A binder for this site on a DUF600 domain-containing protein from Actinomycetes has to meet two kinds of chemistry at once. A strand of the target offers backbone groups for hydrogen bonding, while the neighboring helices and loops mix nonpolar, polar and charged side chains. Every gain, loss and tie reported here is a computational estimate, as is every structure, and none is a measurement.

The target sequence is: MTLTPQEQSELLGEITTTLVGAAPQGWQRLIFDFMVVGKHVNLAFAGRLSDGSTRQVQAPREVSKPLSRLRRGMYAEGLGTWYSLELVIDPPDTYNARFNRDAEPPFRTPPAPEQYALDQERFPRTDENLPEWFRANL

The starting design, a 64-residue minibinder, is: SLNFDNVYEIAPGVFVVGEEYDPERGKKLLYLDPKGYYILLIYDKEGQWVEVRANLDMEEALKD

Predicted starting complex, target first:
């Protein structure tokens, strides 16, 4: 089910609003990283404060559903979907979302081998469109 | 850079107000949403979304 630009914007807006709601007081920039292969997920959420310090923040569980919906809705036949998202938010809610479809995400814990096969089953790419780092794990 | 010559409505209150096609990098589309904020969509040459910038004011949207 492919998302329209408006549907994509609504999902990113929902994620952004949820993250802003969890942000520390005085935040000047929020950084949210989300990495996924199969059912293996690593995420990180941090806020840069006005004093220049950075605070790690627990991402609300409520981001999981719209992220899953976004990833599935950005699938394209033979091209798969993205493996990681970087979302940078400036006050009050201006955001820049960058999707990675090609580079190996910097997972803190490596996905179990079966997650790569699962991800290829769910979001297949033709052989020519598989990144080498992904193919090496199939 | 974005071309602003052709503005059209693609959904109620949602307008494409800028476009750029670069055969090496792909396509950019600038949308104006019903709330009056801008959204920049950047596609790769395979037509896949690689970057979205949103809730931009006009100054941010015109920065290019």
């Amino acid at each position: 089910m492919t998302l329209t630009p408006q549907e994509q914007s609504e999902l990113l807006g929902e994620i952004t609003t949820t993250l802003v709601g969890a942000a520390p007081q005085g935040w000047q920039r929020l950084i949210f990283d989300f990495m996924v292969v199969g059912k293996h997920v690593n995420l990180a959420f941090a806020g840069r404060l006005s004093d220049g310090s950075t605070r790690q923040v627990q991402a609300p569980r409520e981001v999981s559903k719209p992220l899953s919906r976004l990833r599935r809705g950005m699938y394209a036949e033979g091209l798969g979907t993205w493996y990681s998202l970087e979302l940078v938010i400036d006050p009050p809610d201006t955001y820049n979302a960058r999707f990675n479809r090609d580079a190996e995400p910097p997972f803190r814990t490596p996905p179990a081998p079966e997650q790569y096969a699962l991800d290829q089953e769910r979001f297949p790419r033709t052989d020519e469109n598989l990144p080498e780092w992904f193919r090496a794990n199939l | 850079s974005l071309n602003f010559d052709n503005v059209y409505e693609i959904a109620p209150g949602v307008f494409v107000v800028g476009e750029e096609y670069d055969p090496e990098r792909g396509k950019k589309l600038l949308y104006l949403d019903p709330k009056g904020y801008y959204i920049l969509l950047i596609y790769d040459k395979e037509g896949q979304w690689v970057e979205v910038r949103a809730n931009l004011d006009m100054e941010e949207a015109l920065k290019d």

In the starting model, the binder's fifth strand pairs with the target strand: binder Val50, Val52 and Ala54 form backbone hydrogen bonds with target Phe99, Ala97 and Tyr95, respectively. Each round makes one mutation in the incumbent, the best design so far, and compares the two.

Round 1 tries Ala11Val in the binder's first strand, where alanine only grazes target Gln6. The calculation is indifferent, and the incumbent stays. Valine does rest against Gln6, but a little more contact with a flexible polar side chain seems to be worth little.

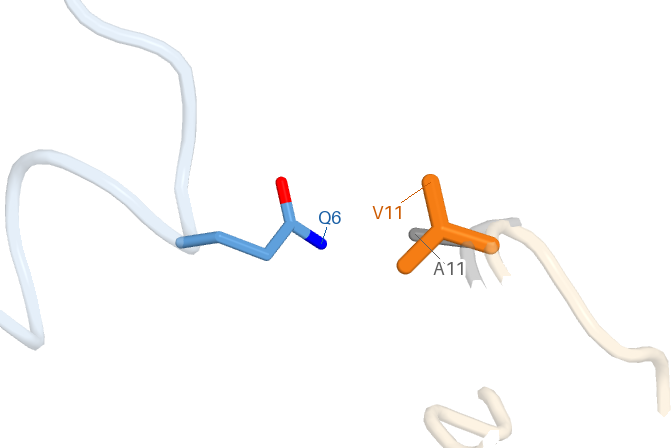
Ala11Val beside target Gln6, with the old side chain in gray, the new one in orange and target residues in blue. Throughout, dashed lines are the polar contacts of just the one model drawn; only those that persist from model to model count as bonds in the text.

In round 2, Glu60Asp shortens an acidic side chain in the binder's helix that brushes target Thr94. The result is a tie, so Glu60 is kept. Aspartate has no stable contact with the target, which suggests that the original touch contributes little.

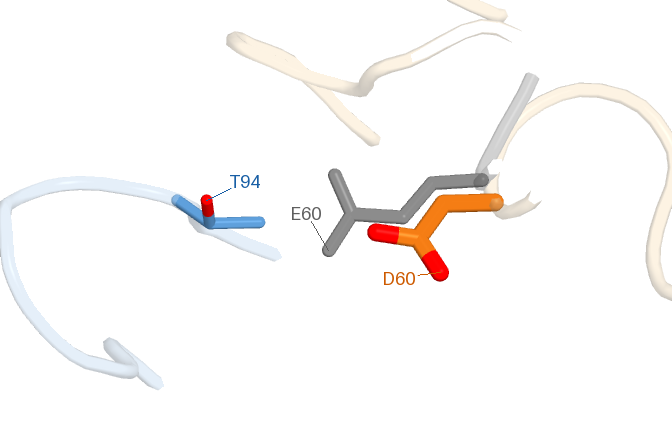
Glu60Asp, shown with target Thr94.

Round 3 makes Glu51Val in the pairing strand. The glutamate lies against target Asn96 and Arg98, with a hydrogen bond to the former and a salt bridge to the latter. This mutation is disfavored by the calculation and dropped. The variant cannot be placed reliably on the target, so its contacts are unknown. Valine can supply neither polar interaction, although that alone does not establish the cause.

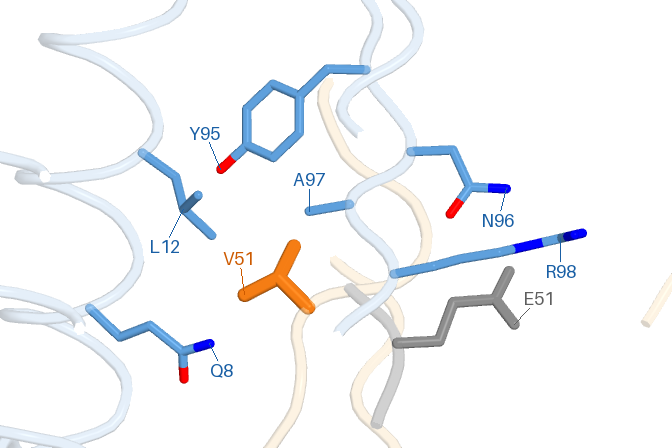
Glu51Val laid onto the earlier design's pose, with target residues including Asn96, Ala97 and Arg98.

Round 4 turns to the loop just before that strand with Trp49Leu. The tryptophan spreads across target Leu3, Thr4, Pro5, Gln8 and Met74. The calculation strongly favors the mutation, and the variant becomes the incumbent. Leucine keeps Gln8 and Met74, gives up the others and reaches target Phe99. Elsewhere, binder Tyr31, Ile39 and Val52 gain contacts with target Gln6, Ser9 and Tyr95, respectively. A plausible reading is that the bulky indole holds the surfaces apart, while a compact side chain lets the sheet settle.

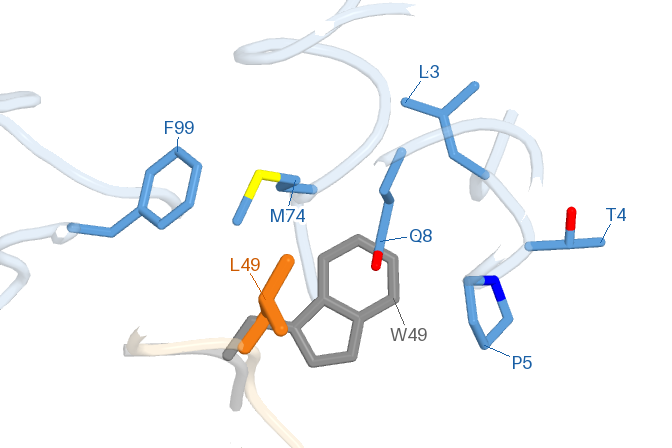
Trp49Leu among target Leu3, Thr4, Pro5, Gln8, Met74 and Phe99.

Ala54Trp, in round 5, enlarges a strand residue that both touches target Tyr95 and hydrogen bonds to its backbone. It is disfavored, and Ala54 stays. Tryptophan preserves both interactions, and the binder gains contacts with target Asp93 and Thr94. However, binder Tyr31, Ile39 and Leu41 lose their hold on target Gln6, Ser9 and Pro5, and binder Arg53 comes close to the similarly charged target Arg98. The large ring probably tips the sheet away from the target helix.

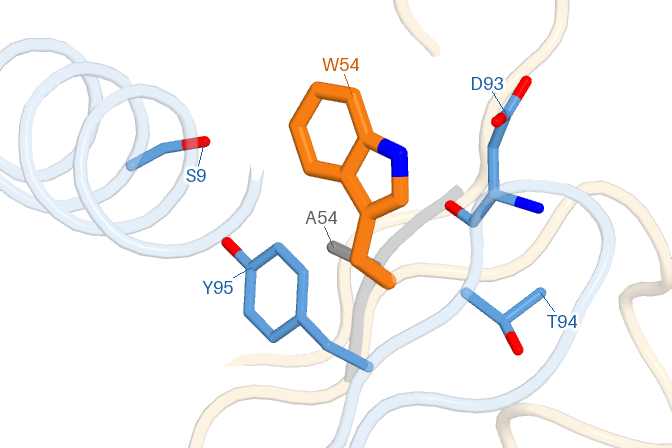
Ala54Trp with target Ser9, Asp93, Thr94 and Tyr95.

Round 6 tests Val50Ile, at a residue whose backbone pairs with target Phe99. Neither version is favored over the other, and valine remains. Isoleucine makes the same hydrogen bond, as expected when the interaction belongs to the main chain and both side chains suit a strand.

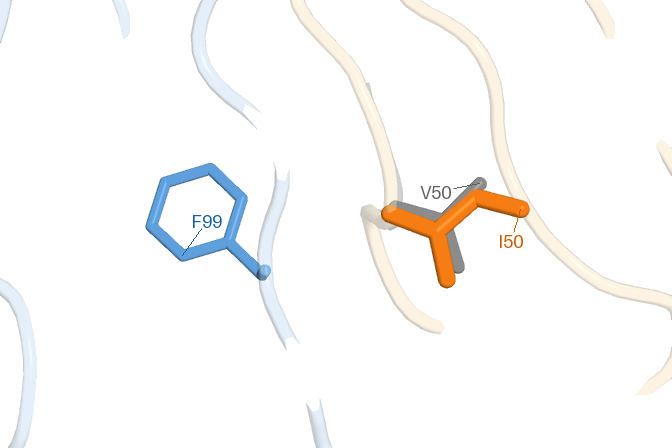
Val50Ile next to target Phe99.

In round 7, Leu56Arg puts a charge in the loop after the pairing strand, where leucine only skims target Thr94. The calculation favors it, and Arg56 joins Leu49 in the incumbent. The arginine itself makes no lasting contact with the target. Binder Tyr37 now lies against target Asp93 and hydrogen bonds to it, binder Asn55 leaves Asp93 to rest on Thr94, and binder Arg53 parts from target Asn96. The benefit may come from this rearrangement or from a more water-friendly loop, but the contacts do not settle the matter.

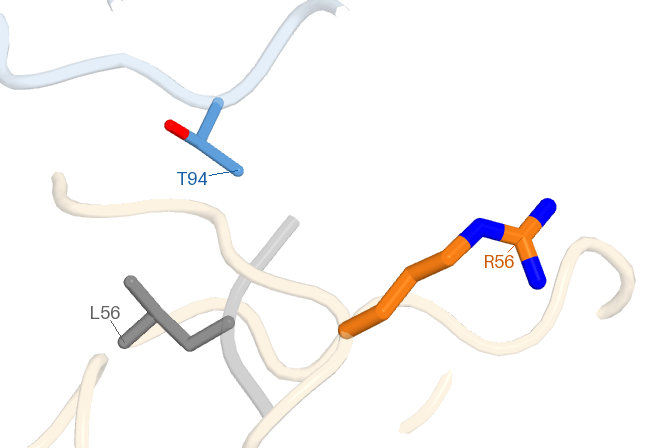
Leu56Arg, shown with target Thr94.

Round 8 brings Tyr31Leu to the third strand, where tyrosine sits against Pro5 and Gln6 of the target helix. This mutation is favored and carried forward. Leucine retains only Pro5, while binder Ala11 now meets Gln6. Proline's ring is a small nonpolar surface, and a smaller aliphatic partner may cover it while allowing the first strand closer.

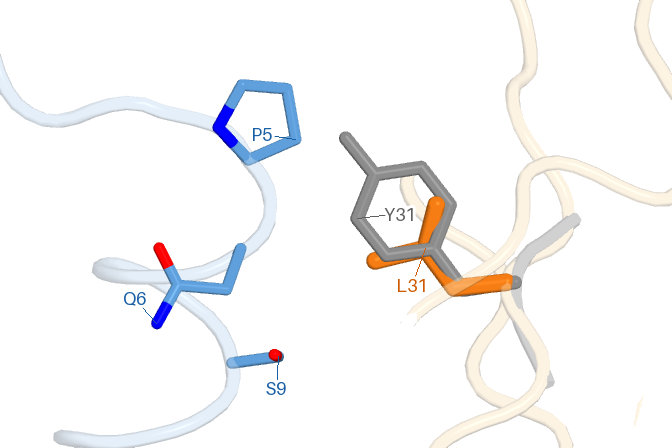
Tyr31Leu with target Pro5, Gln6 and Ser9.

Val14Thr, in round 9, swaps a methyl for a hydroxyl on a second-strand residue that leans on target Gln6. The calculation finds little to choose between them, so Val14 stays. Threonine keeps the contact, suggesting that either polarity is acceptable in a side chain of this shape.

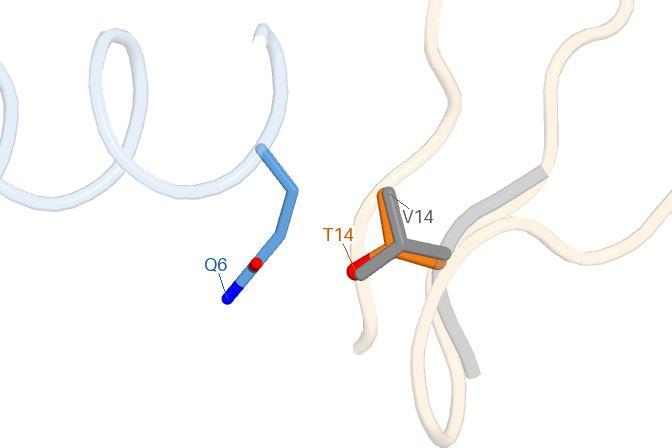
Val14Thr beside target Gln6.

Round 10 tries Leu49His, replacing the loop leucine that nestles among target Gln8, Met74 and Phe99. It is strongly disfavored, and leucine is retained. Histidine still touches Gln8 and Met74 and adds a hydrogen bond to Gln8, but it misses Phe99, and binder Tyr43 loses its own hydrogen bond to Gln8. Taken with the tryptophan result, this hints that a rigid aromatic ring fits the spot poorly.

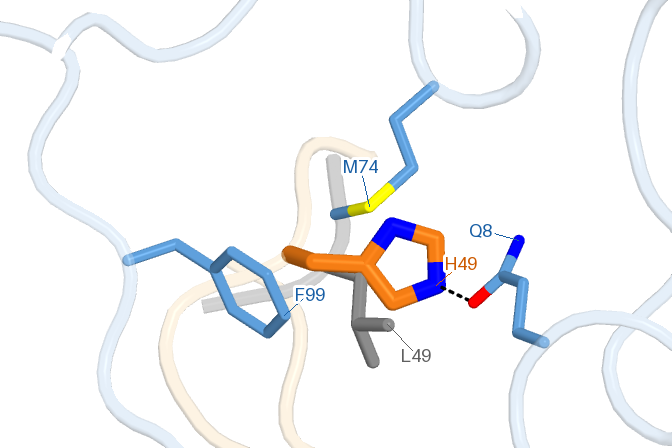
Leu49His among target Gln8, Met74 and Phe99.

In round 11, Asn55Gln lengthens the amide at the end of the pairing strand, which rests on target Thr94. The computed effect is neutral and the incumbent is unchanged. Glutamine also rests on Thr94, and its extra reach apparently finds nothing useful.

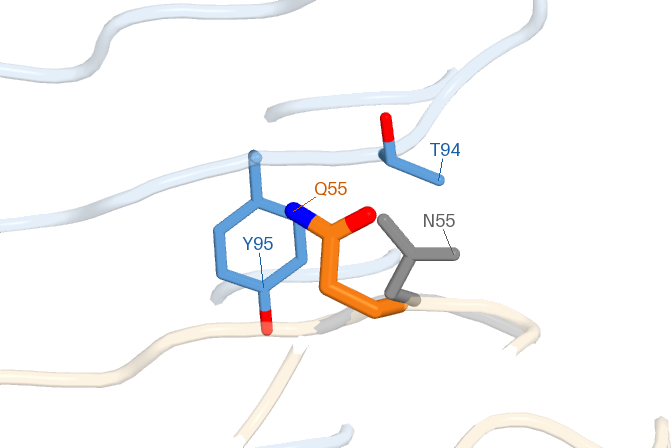
Asn55Gln with target Thr94 and Tyr95.

Round 12 makes Tyr37His in the fourth strand, where tyrosine contacts and hydrogen bonds to target Asp93. The two come out about level, leaving Tyr37 in place. Histidine reproduces both interactions, and binder Ile10 picks up target Gln6. Either ring seems able to serve as a donor to the aspartate.

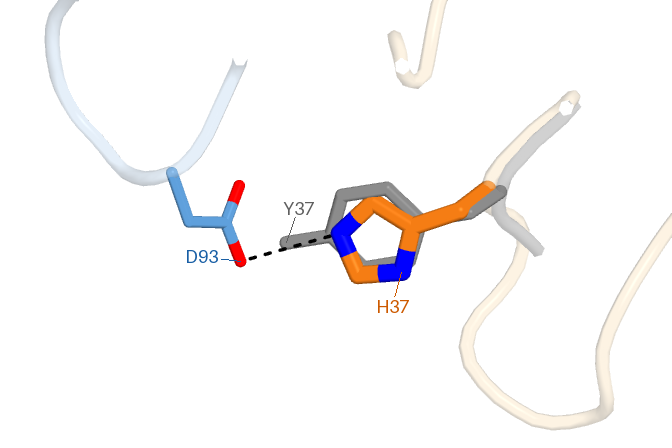
Tyr37His next to target Asp93.

Asn55Arg, in round 13, replaces the amide lying against target Thr94 with a long, positive side chain. It is neither favored nor disfavored, and it is not adopted. Arginine keeps Thr94 and hydrogen bonds to target Asn96 and the backbone of Tyr95, but binder Glu51 loses its hydrogen bond and packing with Asn96. The gains and losses may cancel.

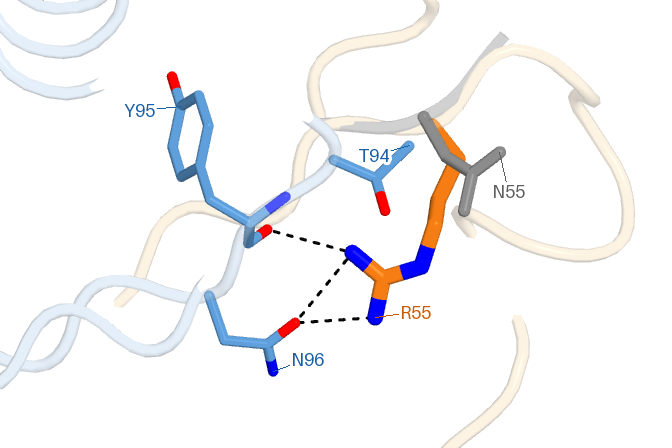
Asn55Arg alongside target Thr94, Tyr95 and Asn96.

Round 14 tests Asn55His on the same neighbor of target Thr94. Again the calculation has no preference, and Asn55 stays. Histidine holds the Thr94 contact and takes over hydrogen bonding to target Asn96 from binder Glu51, while binder Arg53 also moves against Asn96. This looks like an even exchange of partners.

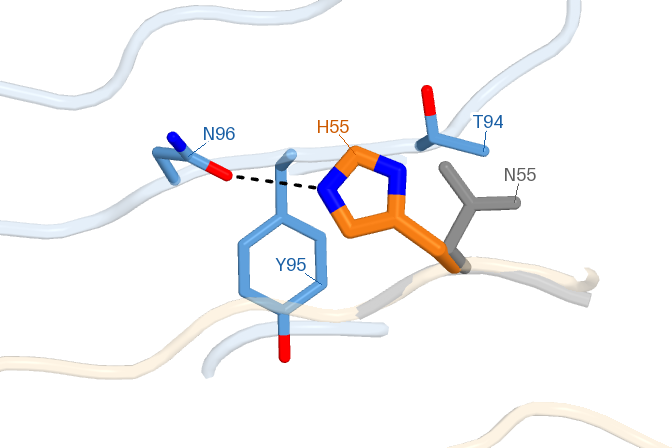
Asn55His alongside target Thr94, Tyr95 and Asn96.

In round 15, Leu49Thr places a small polar residue where leucine meets target Gln8, Met74 and Phe99. The outcome is a draw, and the incumbent keeps leucine. Threonine touches Met74 and hydrogen bonds to Gln8. As with histidine, the Phe99 contact and the bond from binder Tyr43 to Gln8 disappear, so those losses alone cannot explain why histidine fares so badly. Shape is the likelier cause, since the two preferred residues both lack a ring.

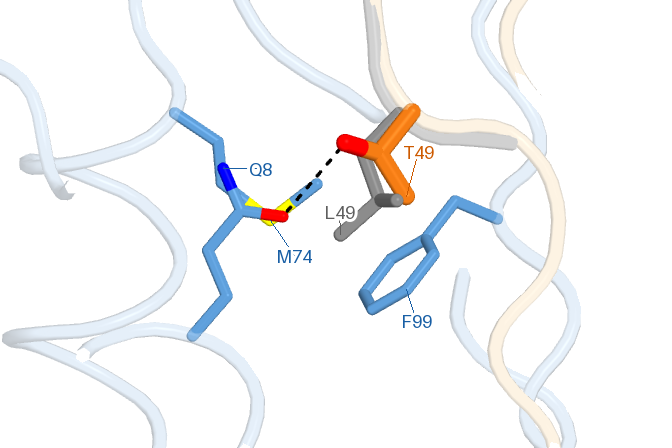
Leu49Thr among target Gln8, Met74 and Phe99.

Round 16 tries Glu51Asp, shortening the side chain that hydrogen bonds to target Asn96 and forms a salt bridge with Arg98. The calculation rates it about equal, and Glu51 remains. Aspartate makes neither interaction and only grazes target Ala97 and Arg98. These polar contacts may bring little net benefit, perhaps because water competes for them.

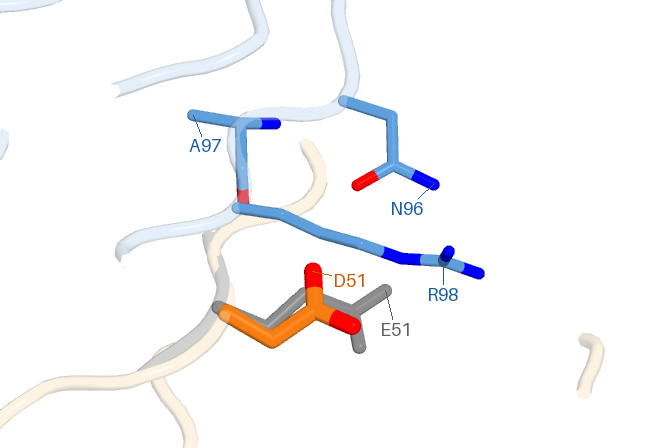
Glu51Asp with target Asn96, Ala97 and Arg98.

Glu51Leu, in round 17, removes the charge from that same partner of target Asn96 and Arg98. No preference emerges, and the incumbent stands. Leucine merely brushes Asn96, Ala97 and Arg98, so the salt bridge appears dispensable here. The valine result may therefore reflect something particular to valine, or the starting design in which it is tested, which still carries Trp49. The contacts cannot distinguish these explanations.

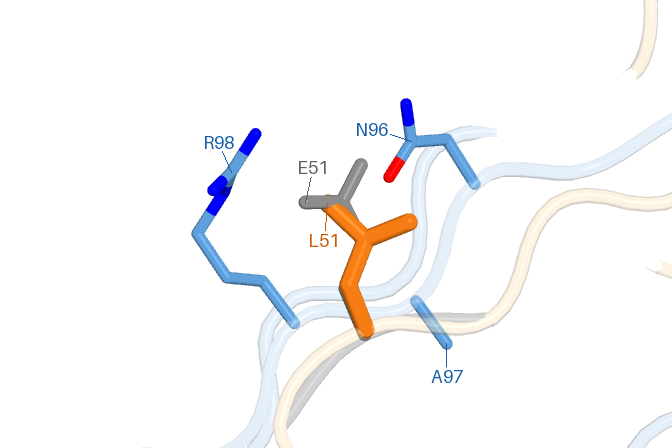
Glu51Leu with target Asn96, Ala97 and Arg98.

The best design overall combines Tyr31Leu, Trp49Leu and Leu56Arg. It is strongly favored over the start by the calculation, and its interface is predicted with confidence.

Its sequence is: SLNFDNVYEIAPGVFVVGEEYDPERGKKLLLLDPKGYYILLIYDKEGQLVEVRANRDMEEALKD

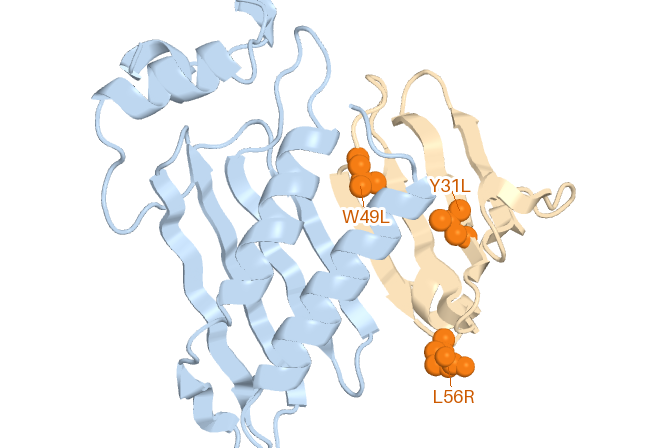
The whole final complex, with the target in pale blue, the binder in pale orange and the side chains that differ from the start as orange spheres.

For this target, the predictions favor a binder strand that pairs through the backbone at positions 50, 52 and 54 with target Phe99, Ala97 and Tyr95. Valine or isoleucine serves at 50, Val52 adds nonpolar contact with target Leu12 and Tyr95, and a small alanine is preferred to tryptophan at 54. The rest of the sheet meets the target helix mainly through aliphatic side chains: binder Leu29, Leu31 and Leu41 on Pro5, Ala11 and Val14 on Gln6, and Ile39 on Ser9. Binder Tyr43 and Gln48 add hydrogen bonds to target Gln8 and Arg101.

The largest computed effects come at binder position 49, where leucine or threonine suits the space by target Gln8 and Met74. The predictions also prefer leucine to tyrosine at 31 and arginine to leucine at 56, and they accept tyrosine or histidine at 37, opposite target Asp93. Position 55 tolerates several polar side chains, and 51 tolerates glutamate, aspartate or leucine. What they advise against is tryptophan or histidine at 49, great bulk at 54 and, at least in the starting design, valine at 51.